Student: The target is the small ribosomal subunit protein eS24, or possibly one domain of it, and the binder is a 75-residue minibinder.

Target sequence: MEIEILGQEDNPLLHRTDVQFKIVHDDATPSRLSVRDSLAAKLDKDSEEVVVHELDTKFGMRKTRGRAKVYDSPAQAAEVEHDHMLERNKIGADDADAEEAE

Starting binder: NEEEDELDEEEEEKLERLKYYTITFIDNVEDIIMYNIKKFRRSGGGMSISELIRKIISGIQLETKKFIEKLKALQ

This is the structural model for those sequences.
Amino acid sequence: MEIEILGQEDNPLLHRTDVQFKIVHDDATPSRLSVRDSLAAKLDKDSEEVVVHELDTKFGMRKTRGRAKVYDSPAQAAEVEHDHMLERNKIGADDADAEEAE
Amino acid sequence: NEEEDELDEEEEEKLERLKYYTITFIDNVEDIIMYNIKKFRRSGGGMSISELIRKIISGIQLETKKFIEKLKALQ
């Protein structure tokens, strides 16, 4: 998959950067954690510093738009994000293989 | 990127950006409020309620200014 950063904005009060991005994918819609890991690599950040929020696939297209919040640290992410969002992004989890195991 | 009807595609892109800016604005305001309340509770008296309110107001003002600038650029 290829990730294109559409916008970045600092939010110093929350010690994070808000990111808008677009994904061009070849076949399947990428998983949330696959997007998180790829976005972290592109931004030279730790995967546990990146919290992916919305992923919107335009109907009938291989294009997905999304937004993410990139924190200064995983601890800062844990202080700002709701528990369910931390769980969906495996913040504080050691095993990413369990994503969407259900 | 404007191979077909440029107005239709451009208008759809603006609507997608408007949706994104709106959702981000609402979400960021909530995060600012809740995060500052948490910090106030953990401060153990190191932050007054007046300081908490000022931080929240300042944060919301900044987010609102950013949101309005993005809307103006989208016109």

Where is the site?

Tutor: It spans target strands bearing Asn11, Arg16, Arg67 and Lys69, and helical segments bearing Leu13, Leu14 and Val80. The binder meets it with helices 1 and 2. All structures here are computer models, and binding effects are predicted from them, not measured. Each trial is compared with the parent, the best design so far.

Student: The first trial makes Tyr20→Leu and Asp31→Leu in helix 1. Tyr20 rests against the target's Gln20 and Arg67, while Asp31 forms salt bridges with Arg16 and Lys69. How is binding affected?

Tutor: Very negatively, the predictions say, so the parent stays. The variant has no reliable placement on the target. Leucine cannot pair with positive charges as Asp31 does, a plausible cause, though either substitution could contribute.

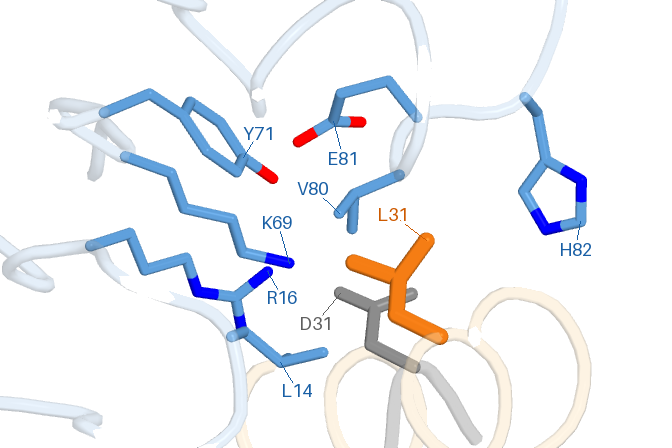
Asp31→Leu is shown with the old side chain gray, the new one orange, and target residues, including Arg16 and Lys69, blue. Only one of the repeated predictions is pictured each time, with dashes for its possible hydrogen bonds; the discussion ignores those that don't recur across predictions.

Student: In helix 1, Arg17 has no steady partner and Glu30 hydrogen-bonds to the target's His82. Do Arg17→Gln and Glu30→Asn together favour or disfavour binding?

Tutor: They favour predicted binding, and both are carried forward. Gln17 hydrogen-bonds to the target's Gln20, while Asn30 only grazes His82. The binder's Ile23 gains contact with target Arg67, and its Tyr35 loses a hydrogen bond to Gln76. Removing a positive charge near the target's arginines may help, but neither substitution can take sole credit.

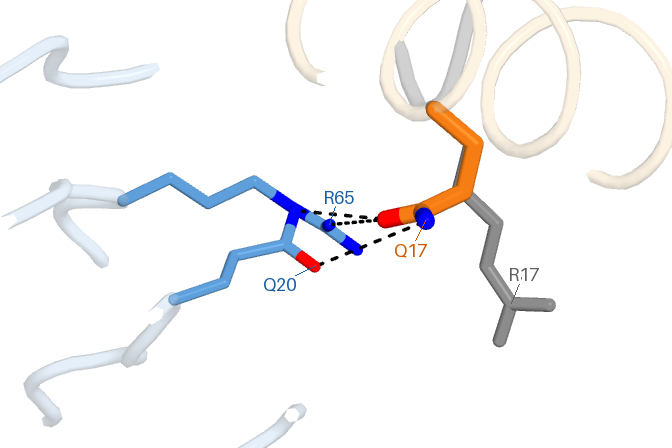
Arg17→Gln is shown with the target's Gln20 and Arg65.

Student: Tyr35 in helix 1 lies against the target's Leu14, Glu79 and Val80, and Lys70 in helix 2 pairs with Glu9. Would a variant with Tyr35→Phe and Lys70→Asn be preferred over the parent?

Tutor: No; neither is predicted to bind better, so the parent stays. Phe35 keeps the same neighbours, suggesting that the hydroxyl is dispensable. Asn70 hardly reaches Glu9, and the binder's Lys66 trades its own Glu9 salt bridge for a hydrogen bond to the target's Asp10 backbone.

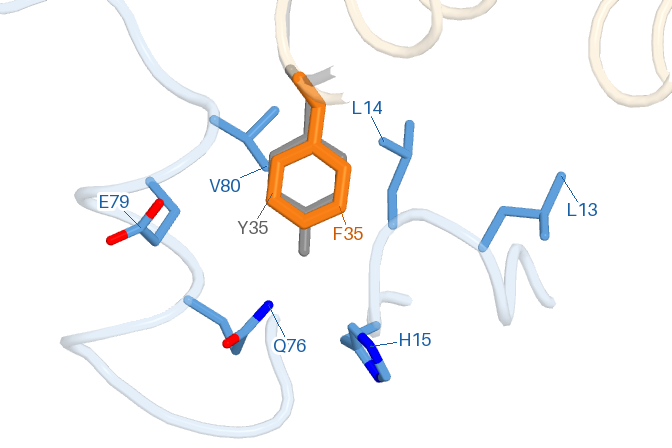
Tyr35→Phe is shown with the target's Leu14, Gln76, Glu79 and Val80.

Student: In helix 2, Glu63 now only brushes the target's Asn11, and Lys70 pairs with Glu9. How do Glu63→Ile and Lys70→Ser alter recognition?

Tutor: Predicted recognition is essentially unchanged, and neither is kept. Ile63 also just brushes Asn11. Both salt bridges to Glu9 disappear again as binder Lys66 turns to the Asp10 backbone, so they may add little, or the new bond may compensate.

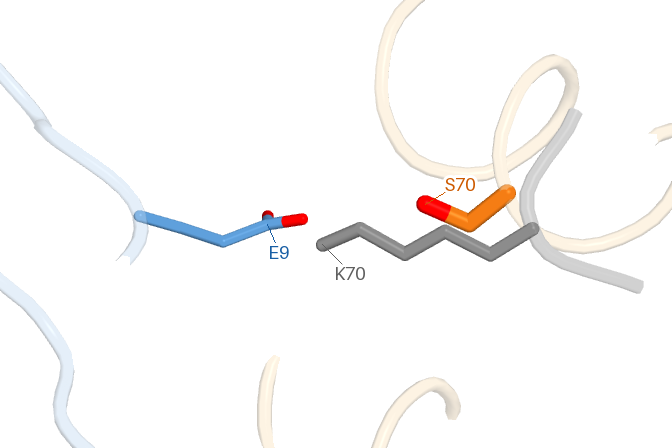
Lys70→Ser is shown with the target's Glu9.

Student: Asp31 pairs with the target's Arg16 and Lys69 and touches Val80. How is binding affected by Asp31→Tyr alone?

Tutor: Very negatively in the predictions, so Asp31 stays. No dependable bound arrangement emerges. This trial isolates the position: a small acid probably suits the two positive partners, whereas a bulky neutral ring forfeits the pairing and may crowd them.

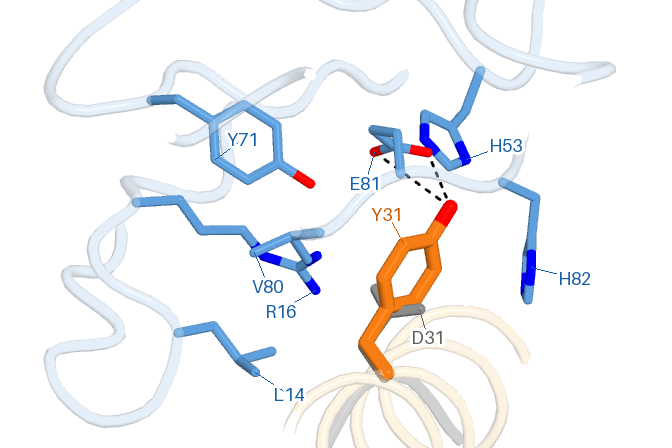
Asp31→Tyr is shown with the target's Leu14, Arg16 and Val80.

Student: In helix 1, Glu13 forms a salt bridge with the target's Arg65, and Gln17 hydrogen-bonds to Gln20. Do Glu13→Tyr and Gln17→Lys favour or disfavour binding?

Tutor: They disfavour modelled binding and are dropped. Tyr13 finds no lasting partner, and Lys17 only skims the target's Leu6 and Gln20. The binder's Glu16 takes over the Arg65 salt bridge, apparently without making up for the losses.

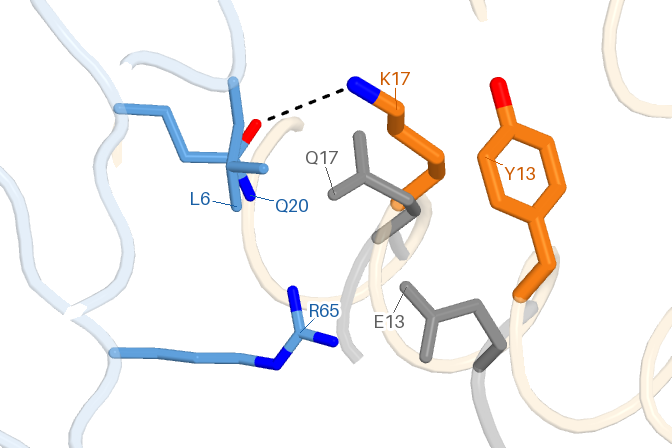
Gln17→Lys and Glu13→Tyr are shown with the target's Leu6, Gln20 and Arg65.

Student: Further along helix 1, Asn28 hydrogen-bonds to the target's Arg16 and Asp18, and Arg42 pairs with Glu79. Would Asn28→His with Arg42→Asn be preferred over the parent?

Tutor: No, the parent is predicted to bind far better and stays. The variant cannot be placed with confidence. Histidine may fit poorly into asparagine's hydrogen-bond network, but losing the Arg42 salt bridge could also matter.

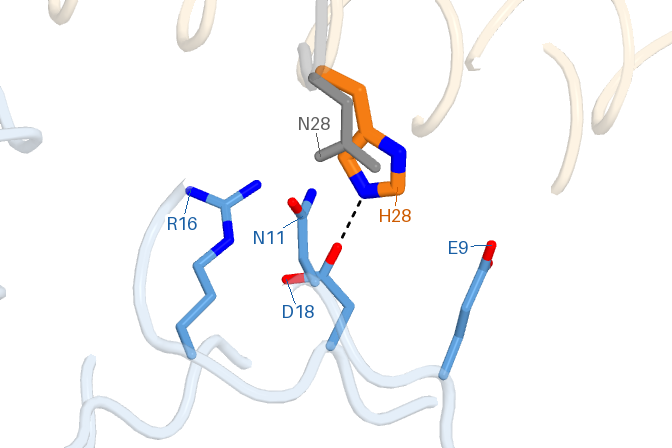
Asn28→His is shown with the target's Asn11, Arg16 and Asp18.

Student: Glu63 still makes only glancing contact with the target's Asn11. How does Glu63→Tyr alter recognition?

Tutor: Predicted recognition improves greatly, and Tyr63 joins the parent. It both lies against Asn11 and hydrogen-bonds to it, while the binder's Asn28 shifts a hydrogen bond from target Asp18 to Asn11. Since the isoleucine variant brings no gain, a ring with a polar tip seems more useful than hydrophobicity alone.

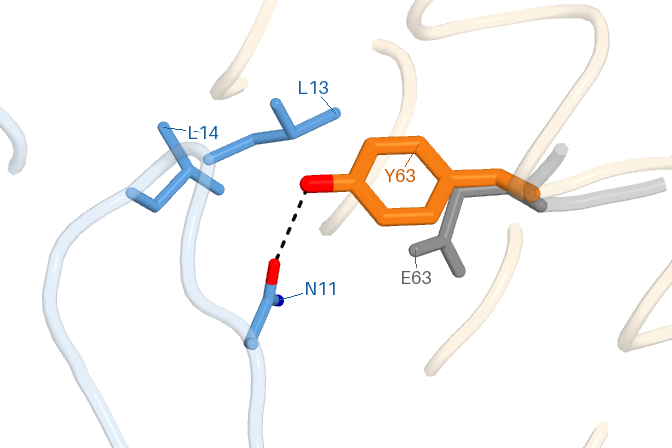
Glu63→Tyr is shown with the target's Asn11, Leu13 and Leu14.

Student: Lys19 in helix 1 scarcely reaches the target's Asp56 in this parent. How is binding affected by Lys19→Ala?

Tutor: It isn't, really, according to the predictions, and Lys19 stays. Alanine makes no steady contact, but there is probably little to lose.

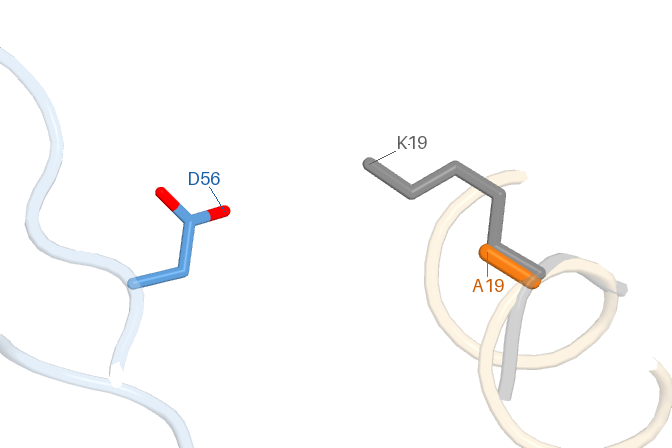
Lys19→Ala is shown with the target's Asp56.

Student: Tyr20 rests against the target's Gln20 and Arg67, and Asn30 grazes His82. Do Tyr20→Asn and Asn30→Tyr favour or disfavour binding?

Tutor: They disfavour computed binding, so neither is kept. Tyr30 hydrogen-bonds to His82, but Asn20 retains only a faint contact with Gln20. Losing the broad ring at position 20 likely outweighs the new bond, although the effects aren't separated.

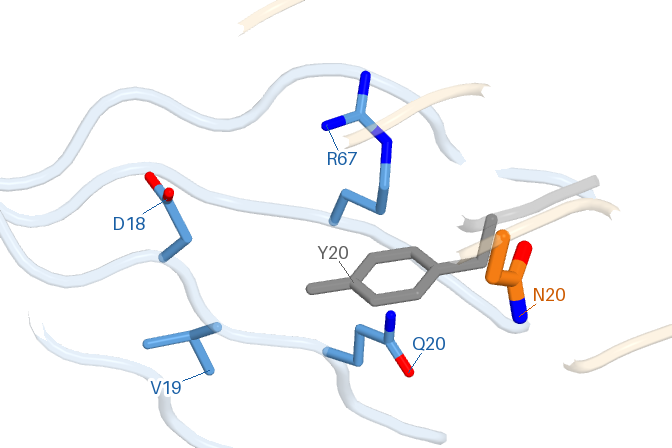
Tyr20→Asn is shown with the target's Gln20 and Arg67.

Student: Asn28 now hydrogen-bonds to the target's Asn11 and Arg16, while Asp31 pairs with Arg16 and Lys69 and touches Leu14 and Val80. Would Asn28→Arg with Asp31→Leu be preferred?

Tutor: No, the parent is expected to bind far better and remains. The variant's position on the target is uncertain. Adding a positive charge while removing a negative one probably suits this basic patch badly.

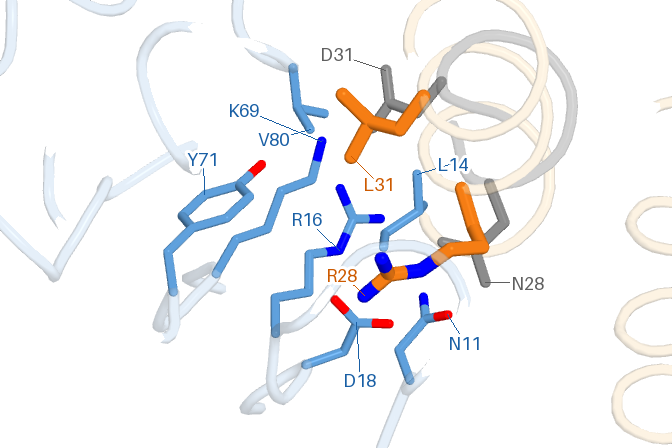
Asn28→Arg and Asp31→Leu are laid onto the parent's pose beside the target's Asn11, Arg16 and Lys69.

Student: Lys19 still has its marginal contact with the target's Asp56. How does Lys19→Gln alter recognition?

Tutor: Modelled recognition is about the same, so the parent stays. Gln19 has no regular partner, though the binder's Glu16 gains a salt bridge with target Lys58. As with alanine, position 19 looks peripheral.

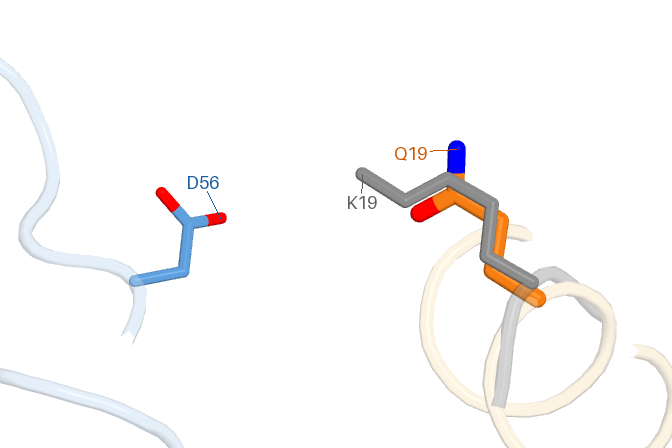
Lys19→Gln is shown with the target's Asp56.

Student: Asp27 in helix 1 forms salt bridges with the target's Arg67 and Lys69, and presses against the latter. How is binding affected by Asp27→Glu?

Tutor: Positively, in the predictions, and Glu27 is carried forward. It keeps both salt bridges without the close packing against Lys69, and the binder's Gln17 gains a hydrogen bond to target Arg65. The extra methylene may let the charges meet more comfortably.

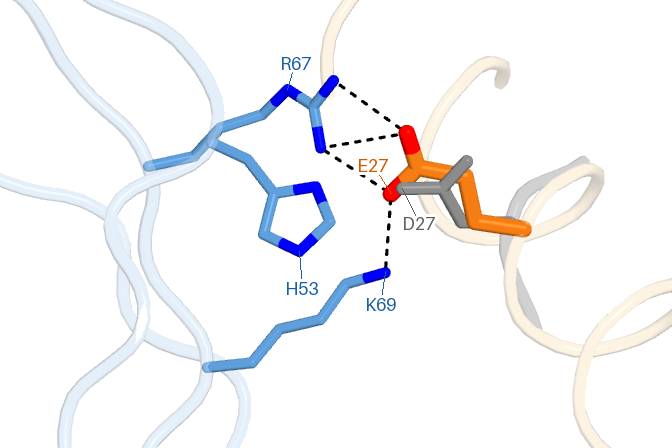
Asp27→Glu is shown with the target's His53, Arg67 and Lys69.

Student: Ile32 in helix 1 sits against the target's Leu13 and Leu14. Does Ile32→Gln favour or disfavour binding?

Tutor: It is predicted to do neither, and Ile32 stays. Glutamine touches both leucines, perhaps through its methylene groups. The binder's Asn28 regains its bond to target Asp18, while its Asp31 loses contact with Leu14.

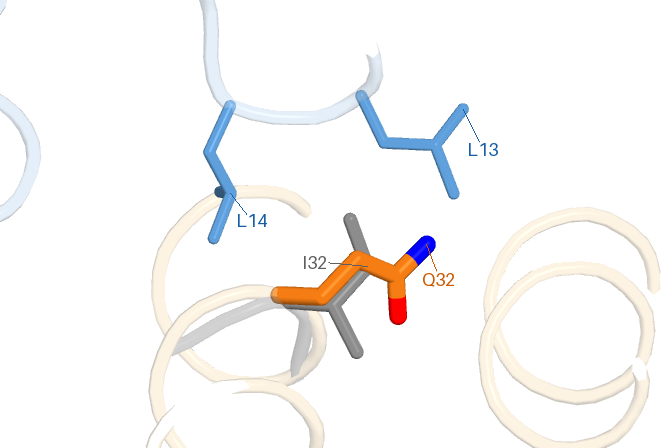
Ile32→Gln is shown with the target's Leu13 and Leu14.

Student: Tyr63 lies against the target's Asn11 and hydrogen-bonds to it. Would Tyr63→Trp be preferred over the parent?

Tutor: No, the parent has better predicted binding and is kept. Tryptophan touches the target's Glu9 and Asn11 but lacks the hydrogen bond. Among other shifts, the binder's Leu62 and Asp31 part from target Leu13 and Leu14, respectively. A ring alone seems insufficient; tyrosine's size and hydroxyl probably matter.

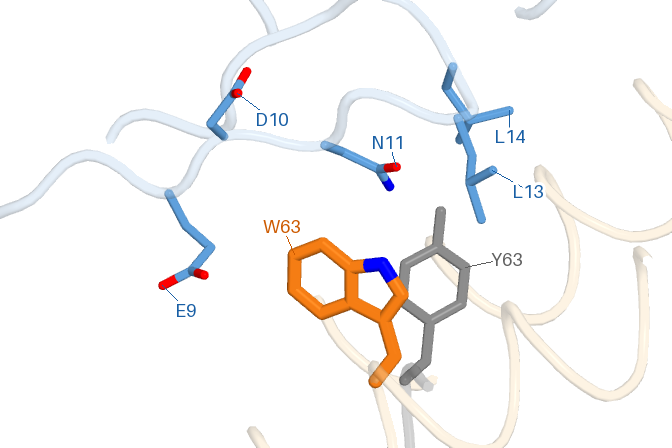
Tyr63→Trp is shown with the target's Glu9, Asn11 and Leu13.

Student: Gly59 in helix 2 is just within reach of the target's Leu13. How does Gly59→Val alter recognition?

Tutor: Computed recognition worsens, so Gly59 stays. Valine settles against Leu13, and helix 1 gains some contacts. However, the binder's Leu62 loses Leu13, its Tyr35 loses Glu79, and its Lys66 loses the Glu9 salt bridge. The added bulk may displace better contacts.

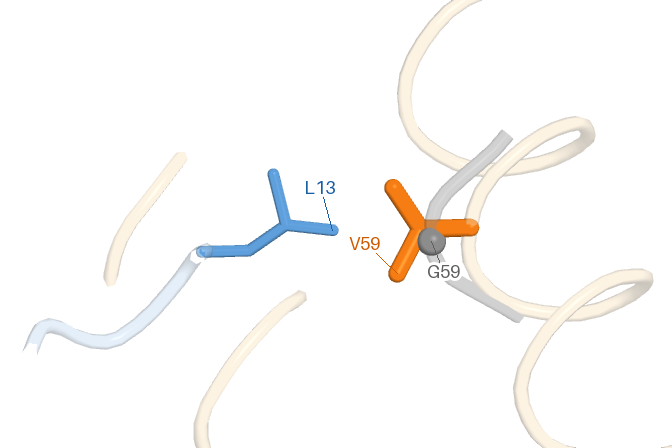
Gly59→Val is shown with the target's Leu13.

Student: Which design is best overall?

Tutor: The one carrying Arg17→Gln, Asp27→Glu, Glu30→Asn and Glu63→Tyr. It is predicted to bind far better than the start, with a confidently modelled interface.

Final binder: NEEEDELDEEEEEKLEQLKYYTITFIENVNDIIMYNIKKFRRSGGGMSISELIRKIISGIQLYTKKFIEKLKALQ

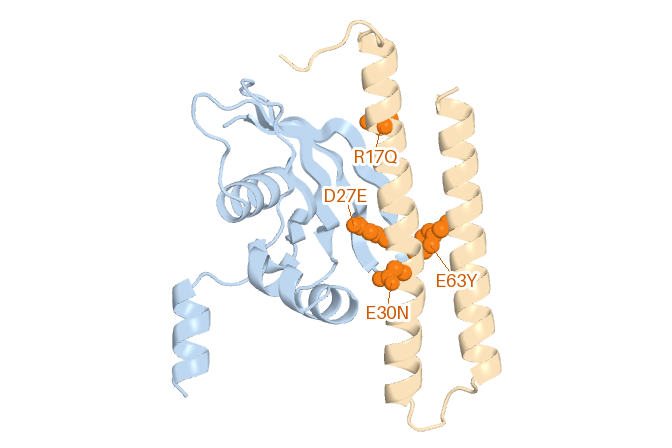
The final complex shows the target in pale blue, the binder in pale orange, and side chains that differ from the start as orange spheres.

Student: What does this target want from a binder?

Tutor: The predictions favour acids facing its basic patch: Asp31 for the target's Arg16 and Lys69, and the longer Glu27 for Arg67 and Lys69. At target Asn11, they favour the ring and hydroxyl of Tyr63. The binder's small polar Asn28, aromatic Tyr20 and hydrogen-bonding Gln17 also look useful, although that evidence comes from paired substitutions.

Binder positions 19, 32, 35 and 70 tolerate the replacements tried, with 32 and 35 still covering the target's hydrophobic patch. The predictions argue against removing the acid at 31, enlarging 28, or adding bulk through valine at 59 or tryptophan at 63.